# Mutating a nanobody against ComFB

The target was the competence protein ComFB from Eubacteriales: MHLFNVMETLVMDVIDETVKQKKLCDCPRCRLDTAAIALNNLPPVYVVTAEGQSIKSNFSQYRIDAMRMVAKAVEVVKHQPHHKAGA

The starting nanobody, numbered sequentially along its chain: QVQLQESGGGLVQPGGSLRLSCAASGDVSDILFVGWYRQSPGKQRELVATILSSGRIDHVYSVKGRFTISRENAKNAWYLQMNSLKPEDTGVYYCHALMYSAQESWGQGTQVTVSS

Backbone model:
Amino acid sequence: MHLFNVMETLVMDVIDETVKQKKLCDCPRCRLDTAAIALNNLPPVYVVTAEGQSIKSNFSQYRIDAMRMVAKAVEVVKHQPHHKAGA
Amino acid sequence: QVQLQESGGGLVQPGGSLRLSCAASGDVSDILFVGWYRQSPGKQRELVATILSSGRIDHVYSVKGRFTISRENAKNAWYLQMNSLKPEDTGVYYCHALMYSAQESWGQGTQVTVSS
């Protein structure tokens, strides 16, 4: 039995997809900066389970909220690069 | 920028079917996901279904098993197949897109009326 924030999972999934689509740099700094900005602007959704918890009426909305905030975070990270040397 | 245009709404009897279409133009490669929303008179707009650029599909519980969202990449088009329609499904249906650039676009809406 585990306590975790569903938004962390959703945000990291969206960031992985964004990198695969080449809309965000695939480096640890850009990934984590994006995650931090997105998560700091999302209400957490804590659940208790080993397998995850079905939040049937709000699950799609949580994913949409995460996608919206990650998209905004990506725009911030793209305009404030931390690794322009060599990368 | 992405522009969206819905079509396929109309009047249908309970138990009937409709297929809504959403055509996208502009920078369609920037689309992260497309969703269908609906708004009944006097109510707030509510999510119905989404499809991500990856192909992942989610439906809200109230329409699960009756509505199917799909995508036709060659036409930059998305569809909402609505089966077993009920009077409670009546409303204006909107196509919505979120872009990787964080911009959002909405269509003008198409009326769906389910009435005997």
């Amino acid at each position: 039995m585990h306590l975790f924030n569903v938004m962390e999972t959703l945000v990291m999934d969206v960031i992985d997809e964004t990198v695969k689509q080449k809309k965000l740099c695939d480096c640890p700094r850009c990934r984590l900066d994006t995650a931090a900005i997105a998560l700091n602007n999302l209400p957490p959704v804590y659940v208790v389970t080993a397998e995850g918890q079905s939040i049937k009426s709000n699950f799609s909305q949580y994913r949409i909220d995460a996608m919206r905030m990650v998209a905004k975070a990506v725009e911030v990270v793209k305009h404030q690069p931390h690794h322009k040397a060599g990368a | 920028q992405v522009q969206l245009q819905e079509s396929g709404g109309g009047l249908v009897q309970p138990g009937g079917s409709l297929r809504l279409s959403c055509a996208a133009s502009g920078d369609v490669s920037d689309i992260l996901f497309v969703g269908w929303y609906r708004q009944s008179p006097g109510k707030q707009r509510e999510l119905v279904a989404t499809i991500l650029s990856s192909g992942r599909i989610d439906h809200v519980y109230s329409v699960k098993g009756r509505f199917t969202i799909s995508r036709e990449n060659a036409k930059n088009a998305w569809y909402l197949q609505m089966n077993s329609l009920k009077p409670e499904d009546t409303g204006v249906y909107y196509c919505h897109a979120l872009m990787y650039s964080a911009q959002e676009s909405w269509g003008q809406g198409t009326q769906v009326t389910v009435s005997s």

All structures here were computed, and every binding outcome is a prediction from a modeled interface, not a measurement.

## A102G

In the binder's CDR3, A102 rested against the target's A71 and K72. Changing it to glycine sharply decreased the predicted affinity, so the starting sequence remained the working design, the base for further mutations.

The variant had no reliable bound pose. Glycine removes a methyl group and loosens the backbone, and either effect could have unsettled the loop against the target helix.

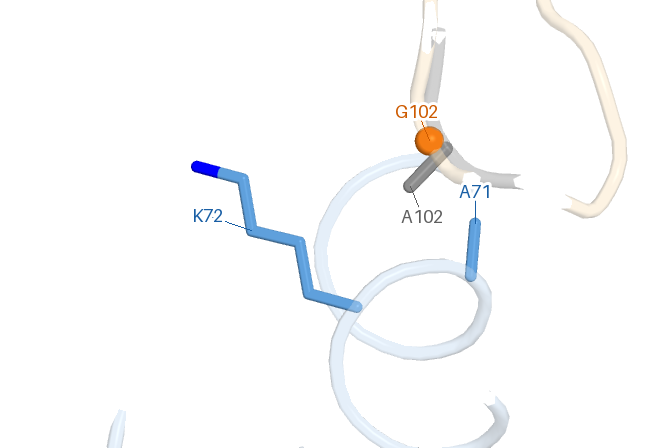
A102G beside target A71 and K72, with the old side chain in gray, the new residue in orange and the target's residues in blue. Throughout, dashed lines are the polar contacts of just the one model drawn; the description keeps to bonds found in a majority of the models.

## S53Y

S53, in CDR2, only grazed the target's E17. The tyrosine variant was predicted to associate about as readily as the working design and was not kept.

Y53 lay against the target's Q21. That polar side chain may have offered the ring too little burial to matter.

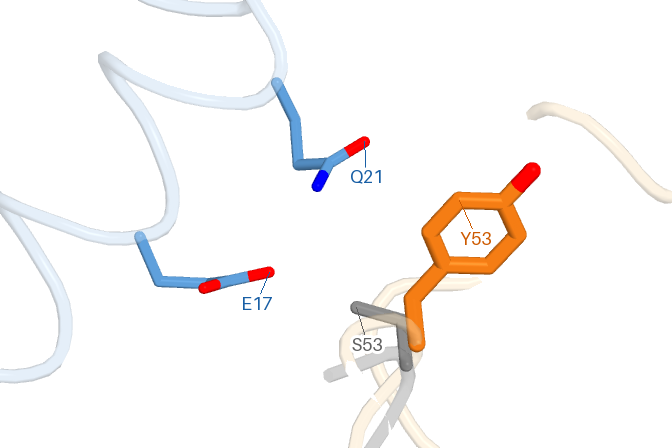
S53Y with target E17 and Q21.

## S53A

Alanine removed the hydroxyl from the same serine near target E17. Here, modeled binding stayed about where it was, and serine was retained.

A53 made no lasting contact with the target, suggesting that the brush with E17 had contributed little.

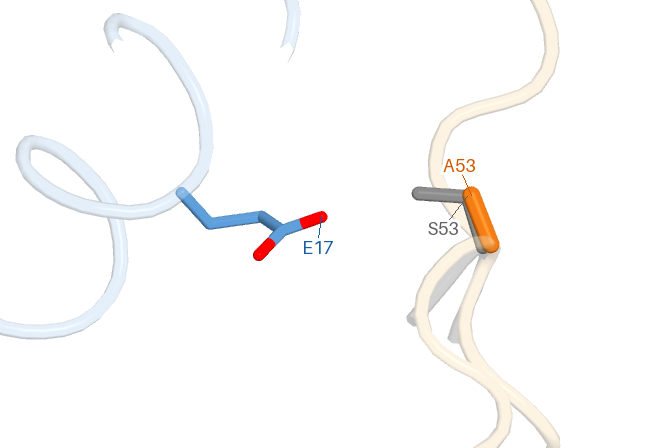
S53A with target E17.

## S101K

S101, in CDR3, made faint contact with the target's E75. Putting lysine there was expected to weaken binding, and the mutation was dropped.

No dependable pose emerged. A positive charge near a glutamate looks attractive, but a long, flexible side chain may have been hard to accommodate in this part of the loop.

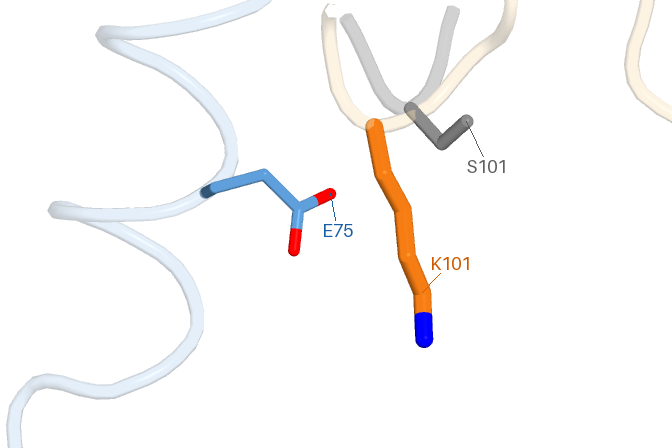
S101K with target E75.

## Y100R

The CDR3 residue Y100 lay across the target's T18, Q21 and K23. Replacing it with arginine greatly decreased the computed affinity, so tyrosine stayed.

The model could not place this variant with confidence. Losing the broad aromatic ring was a likely cause, and a positive charge near K23 may have added to the cost.

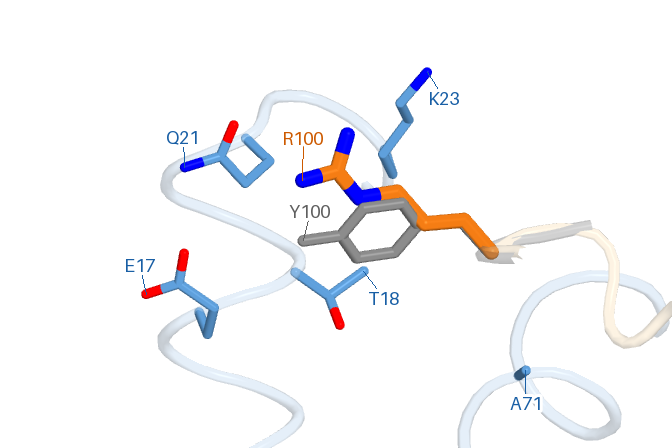
Y100R, laid onto the earlier design's pose, with target E17, T18, Q21, K23 and A71.

## S29T

In CDR1, S29 just reached the target's K23. With threonine in its place, the binder was predicted to associate about as readily as before, and the working design was unchanged.

T29 had the same marginal contact. Its extra methyl group apparently found nothing useful to cover.

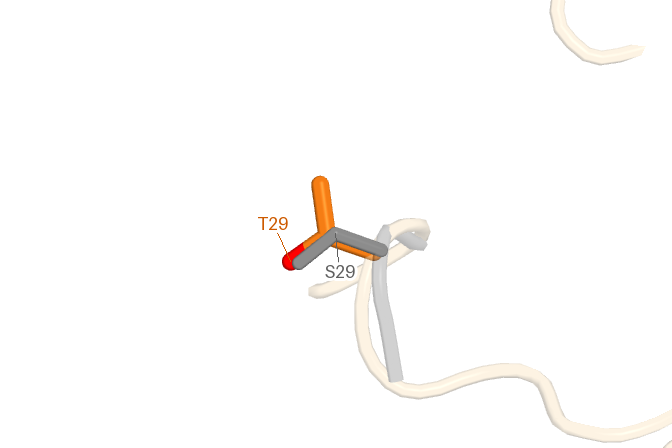
S29T, with no target residue close enough to be drawn.

## S101N

Asparagine offered a compact amide in place of the serine that skimmed target E75. Predicted binding held roughly steady, and the mutation was not adopted.

N101 settled against E75, though the fuller contact brought no evident gain. Compared with lysine, a short polar side chain seemed easier to fit here.

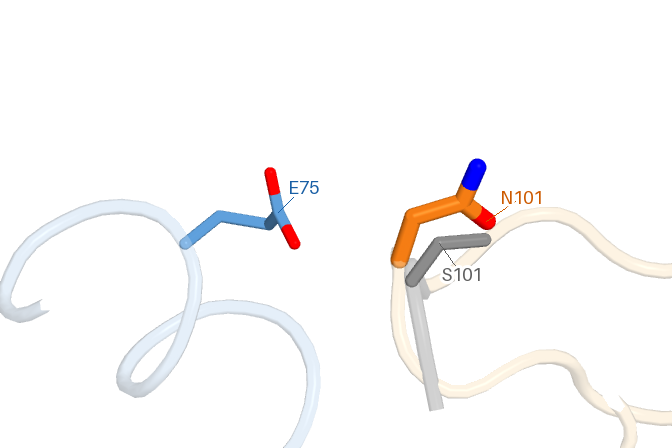
S101N with target E75.

## S54K

S54, in CDR2, sat at the edge of contact with the target's E17. Adding lysine was expected to make little difference to binding, so serine remained.

K54 formed no persistent target contact. It probably faced solvent instead of pairing with the glutamate.

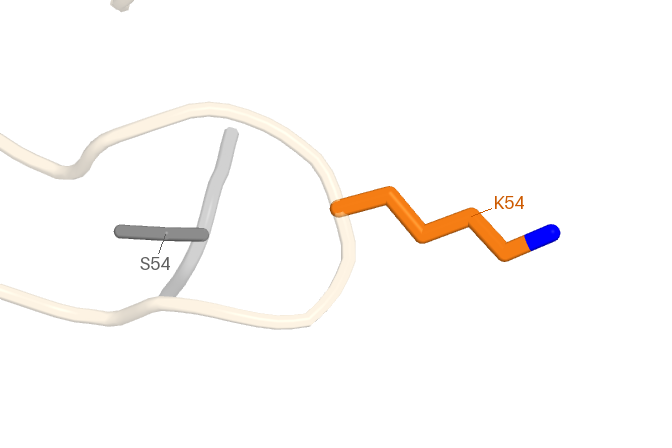
S54K, with the old binder laid onto the new pose and no target residue close enough to be drawn.

## L98I

L98, in CDR3, nestled against the target's M67 and R68. Swapping it for isoleucine did not appreciably alter the predicted affinity, and leucine was kept.

I98 held on to R68 but lost M67. A similarly sized hydrophobic side chain appeared sufficient, perhaps because other binder residues also covered M67.

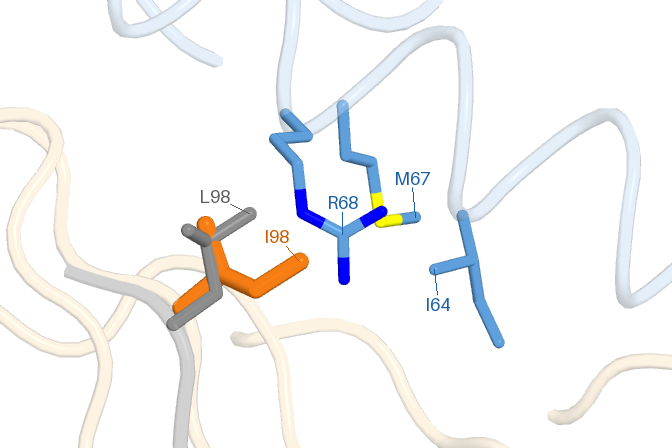
L98I with target I64, M67 and R68.

## S29A

This mutation stripped the hydroxyl from the CDR1 serine that brushed target K23. The variant was modeled as associating about as readily as the working design and was set aside.

A29 had no consistent contact with the target. As with threonine, the result suggested that little depended on this side chain.

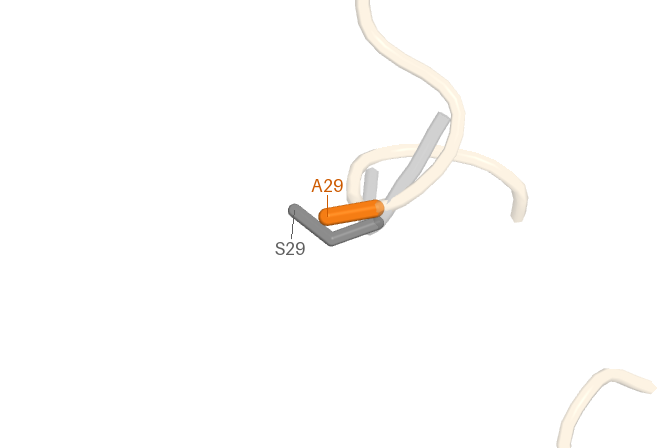
S29A, with no target residue near enough to be drawn.

## L32M

L32, in CDR1, leaned on the target's M67. With methionine there, predicted binding got much better, and L32M became the working design.

M32 also leaned on M67, so the contacts alone did not explain the gain. Methionine is unbranched and more flexible than leucine, which may have let it fit this hydrophobic surface more closely.

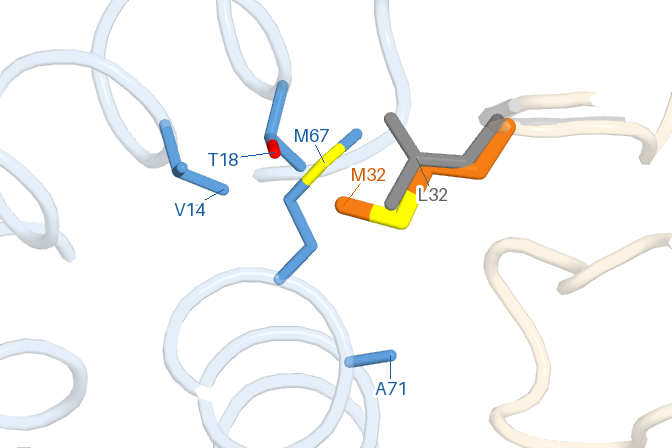
L32M with target V14, T18, M67 and A71.

## Y100L

Leucine replaced the tyrosine that spanned target T18, Q21 and K23. This was expected to make binding far weaker, and the working design kept Y100.

As with arginine, the pose was uncertain. Since both a charged and an aliphatic replacement fared badly, the site probably depended on tyrosine's flat ring, its hydroxyl or both.

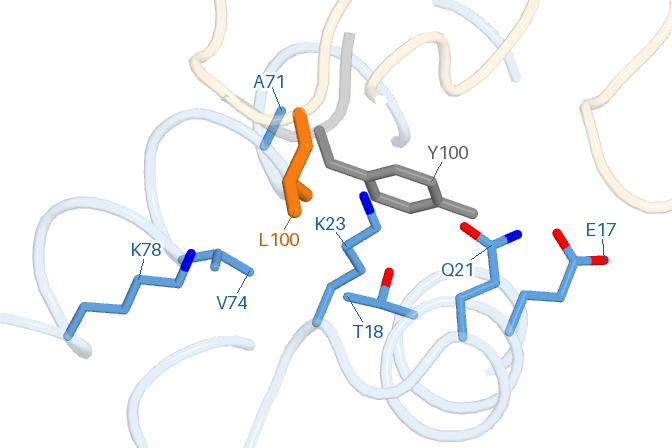
Y100L with target E17, T18, Q21, K23, A71, V74 and K78.

## F33V

F33, in CDR1, covered the target's I64 and M67. Changing it to valine increased the predicted affinity, and F33V joined L32M in the working design.

V33 still met both residues, while the binder's framework residue L47 lost its contact with I64. The smaller side chain may have relieved crowding and let the surfaces settle differently, although the contacts did not establish this.

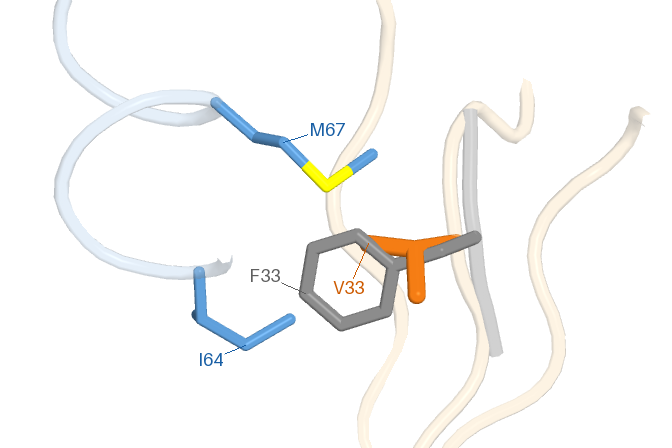
F33V with target I64 and M67.

## S29D

Aspartate brought a negative charge to the position where serine glanced off target K23. The variant was predicted to associate about as readily as the L32M/F33V design and was not carried forward.

D29 stayed at the fringe of K23 without forming a salt bridge. The binder's neighboring D30 already paired with that lysine, perhaps leaving little for another acid to add.

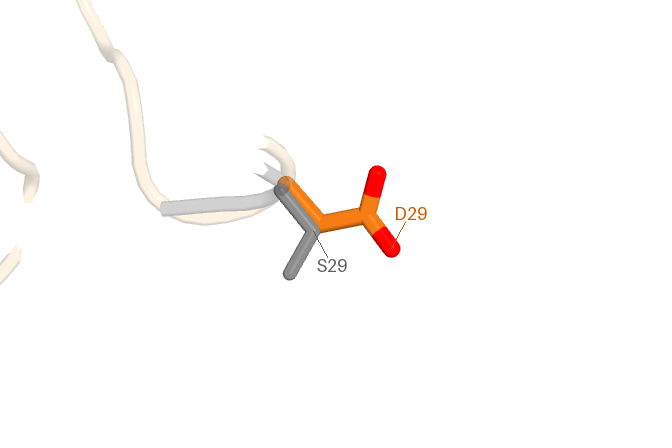
S29D, with no target residue close enough to appear.

## S53A with L32M/F33V

In the working design, S53 now lightly touched the target's Q21. When it became alanine, computed binding remained about the same, so serine stayed.

A53 again lacked a stable target contact. The position seemed no more important in this background than in the original.

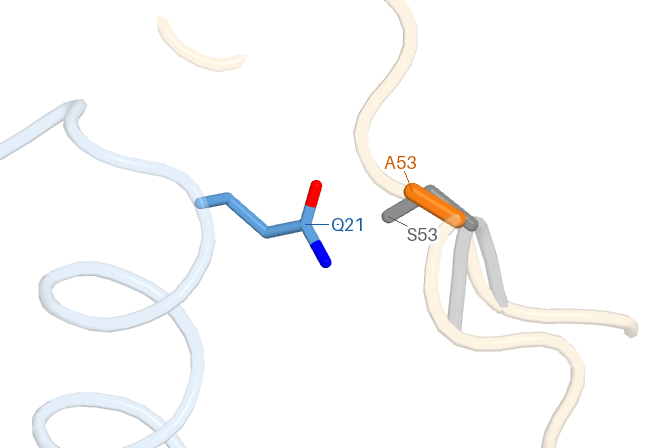
S53A with target Q21.

## R56K

R56, in CDR2, pressed against the target's R63, bringing two positive charges together. Substituting lysine was expected to leave binding essentially unchanged, and arginine was retained.

K56 gave up the packing but remained near R63, while the binder's D58 gained a hydrogen bond to target S60. These changes may have offset each other, and the like-charge pairing persisted.

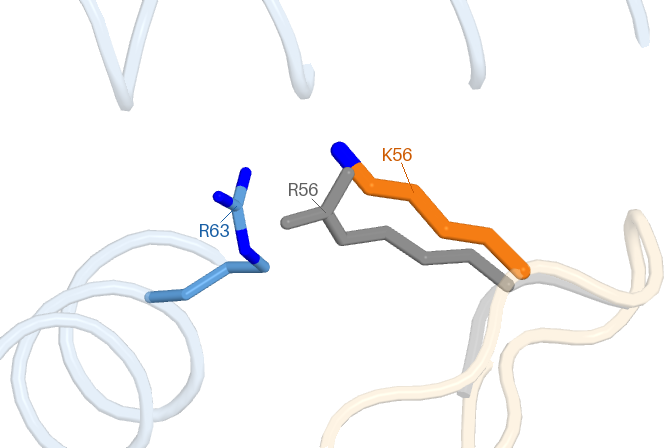
R56K with target R63.

## S101M

Methionine put a long, uncharged side chain where serine had grazed target E75. The change decreased the predicted affinity and was discarded.

M101 made only slight contact with E75, which did not account for the loss. Lysine had also fared worse while asparagine was tolerated, so length was a more plausible shared problem than charge.

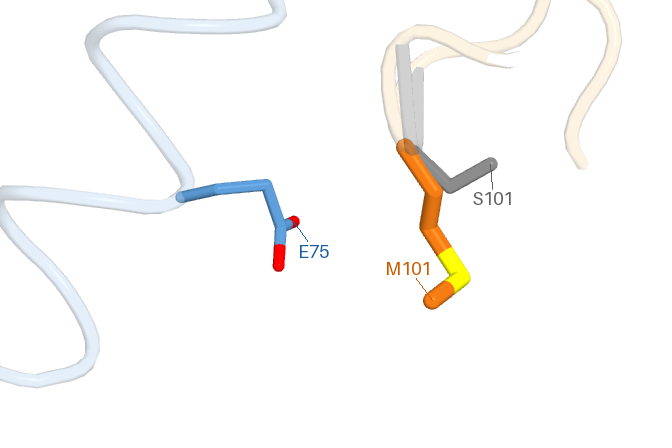
S101M with target E75.

## The resulting design

The best design overall was L32M/F33V, which had a confidently modeled interface and was predicted to bind far better than the start.

Its sequence: QVQLQESGGGLVQPGGSLRLSCAASGDVSDIMVVGWYRQSPGKQRELVATILSSGRIDHVYSVKGRFTISRENAKNAWYLQMNSLKPEDTGVYYCHALMYSAQESWGQGTQVTVSS

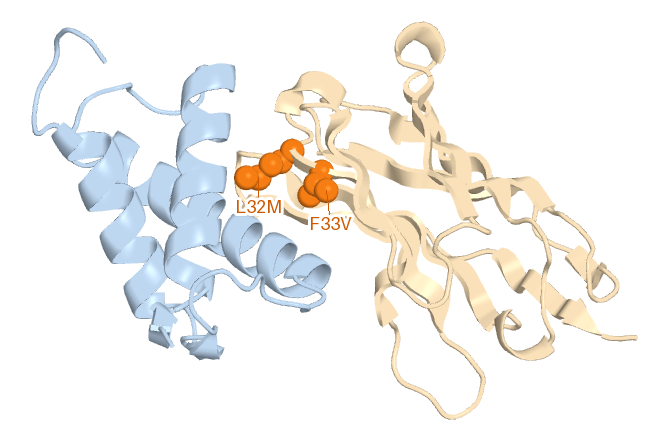
The whole final complex, with the target in pale blue, the binder in pale orange and the side chains that differ from the start as orange spheres.

## What ComFB wants from a binder

The predictions favored well-fitted hydrophobic side chains over the target's helical I64 and M67. Methionine beat leucine at binder position 32, and valine then beat phenylalanine at 33, suggesting that shape mattered more than bulk. The binder's T50, L52 and L98 completed that cover, with isoleucine tolerated at 98.

In CDR3, the models favored keeping Y100 against target T18, Q21 and K23, and A102 against target A71 and K72. Position 101 suited a short polar residue, serine or asparagine. The substitutions to avoid were arginine or leucine at 100, lysine or methionine at 101, and glycine at 102.

The binder's D30, D58 and E104 formed modeled salt bridges with target K23, R63 and R68, respectively. Acids looked well matched there, though none was mutated to test its contribution. The changes tried at binder positions 29, 53, 54 and 56 made little predicted difference, and simply placing an opposite charge near a target residue brought no gain.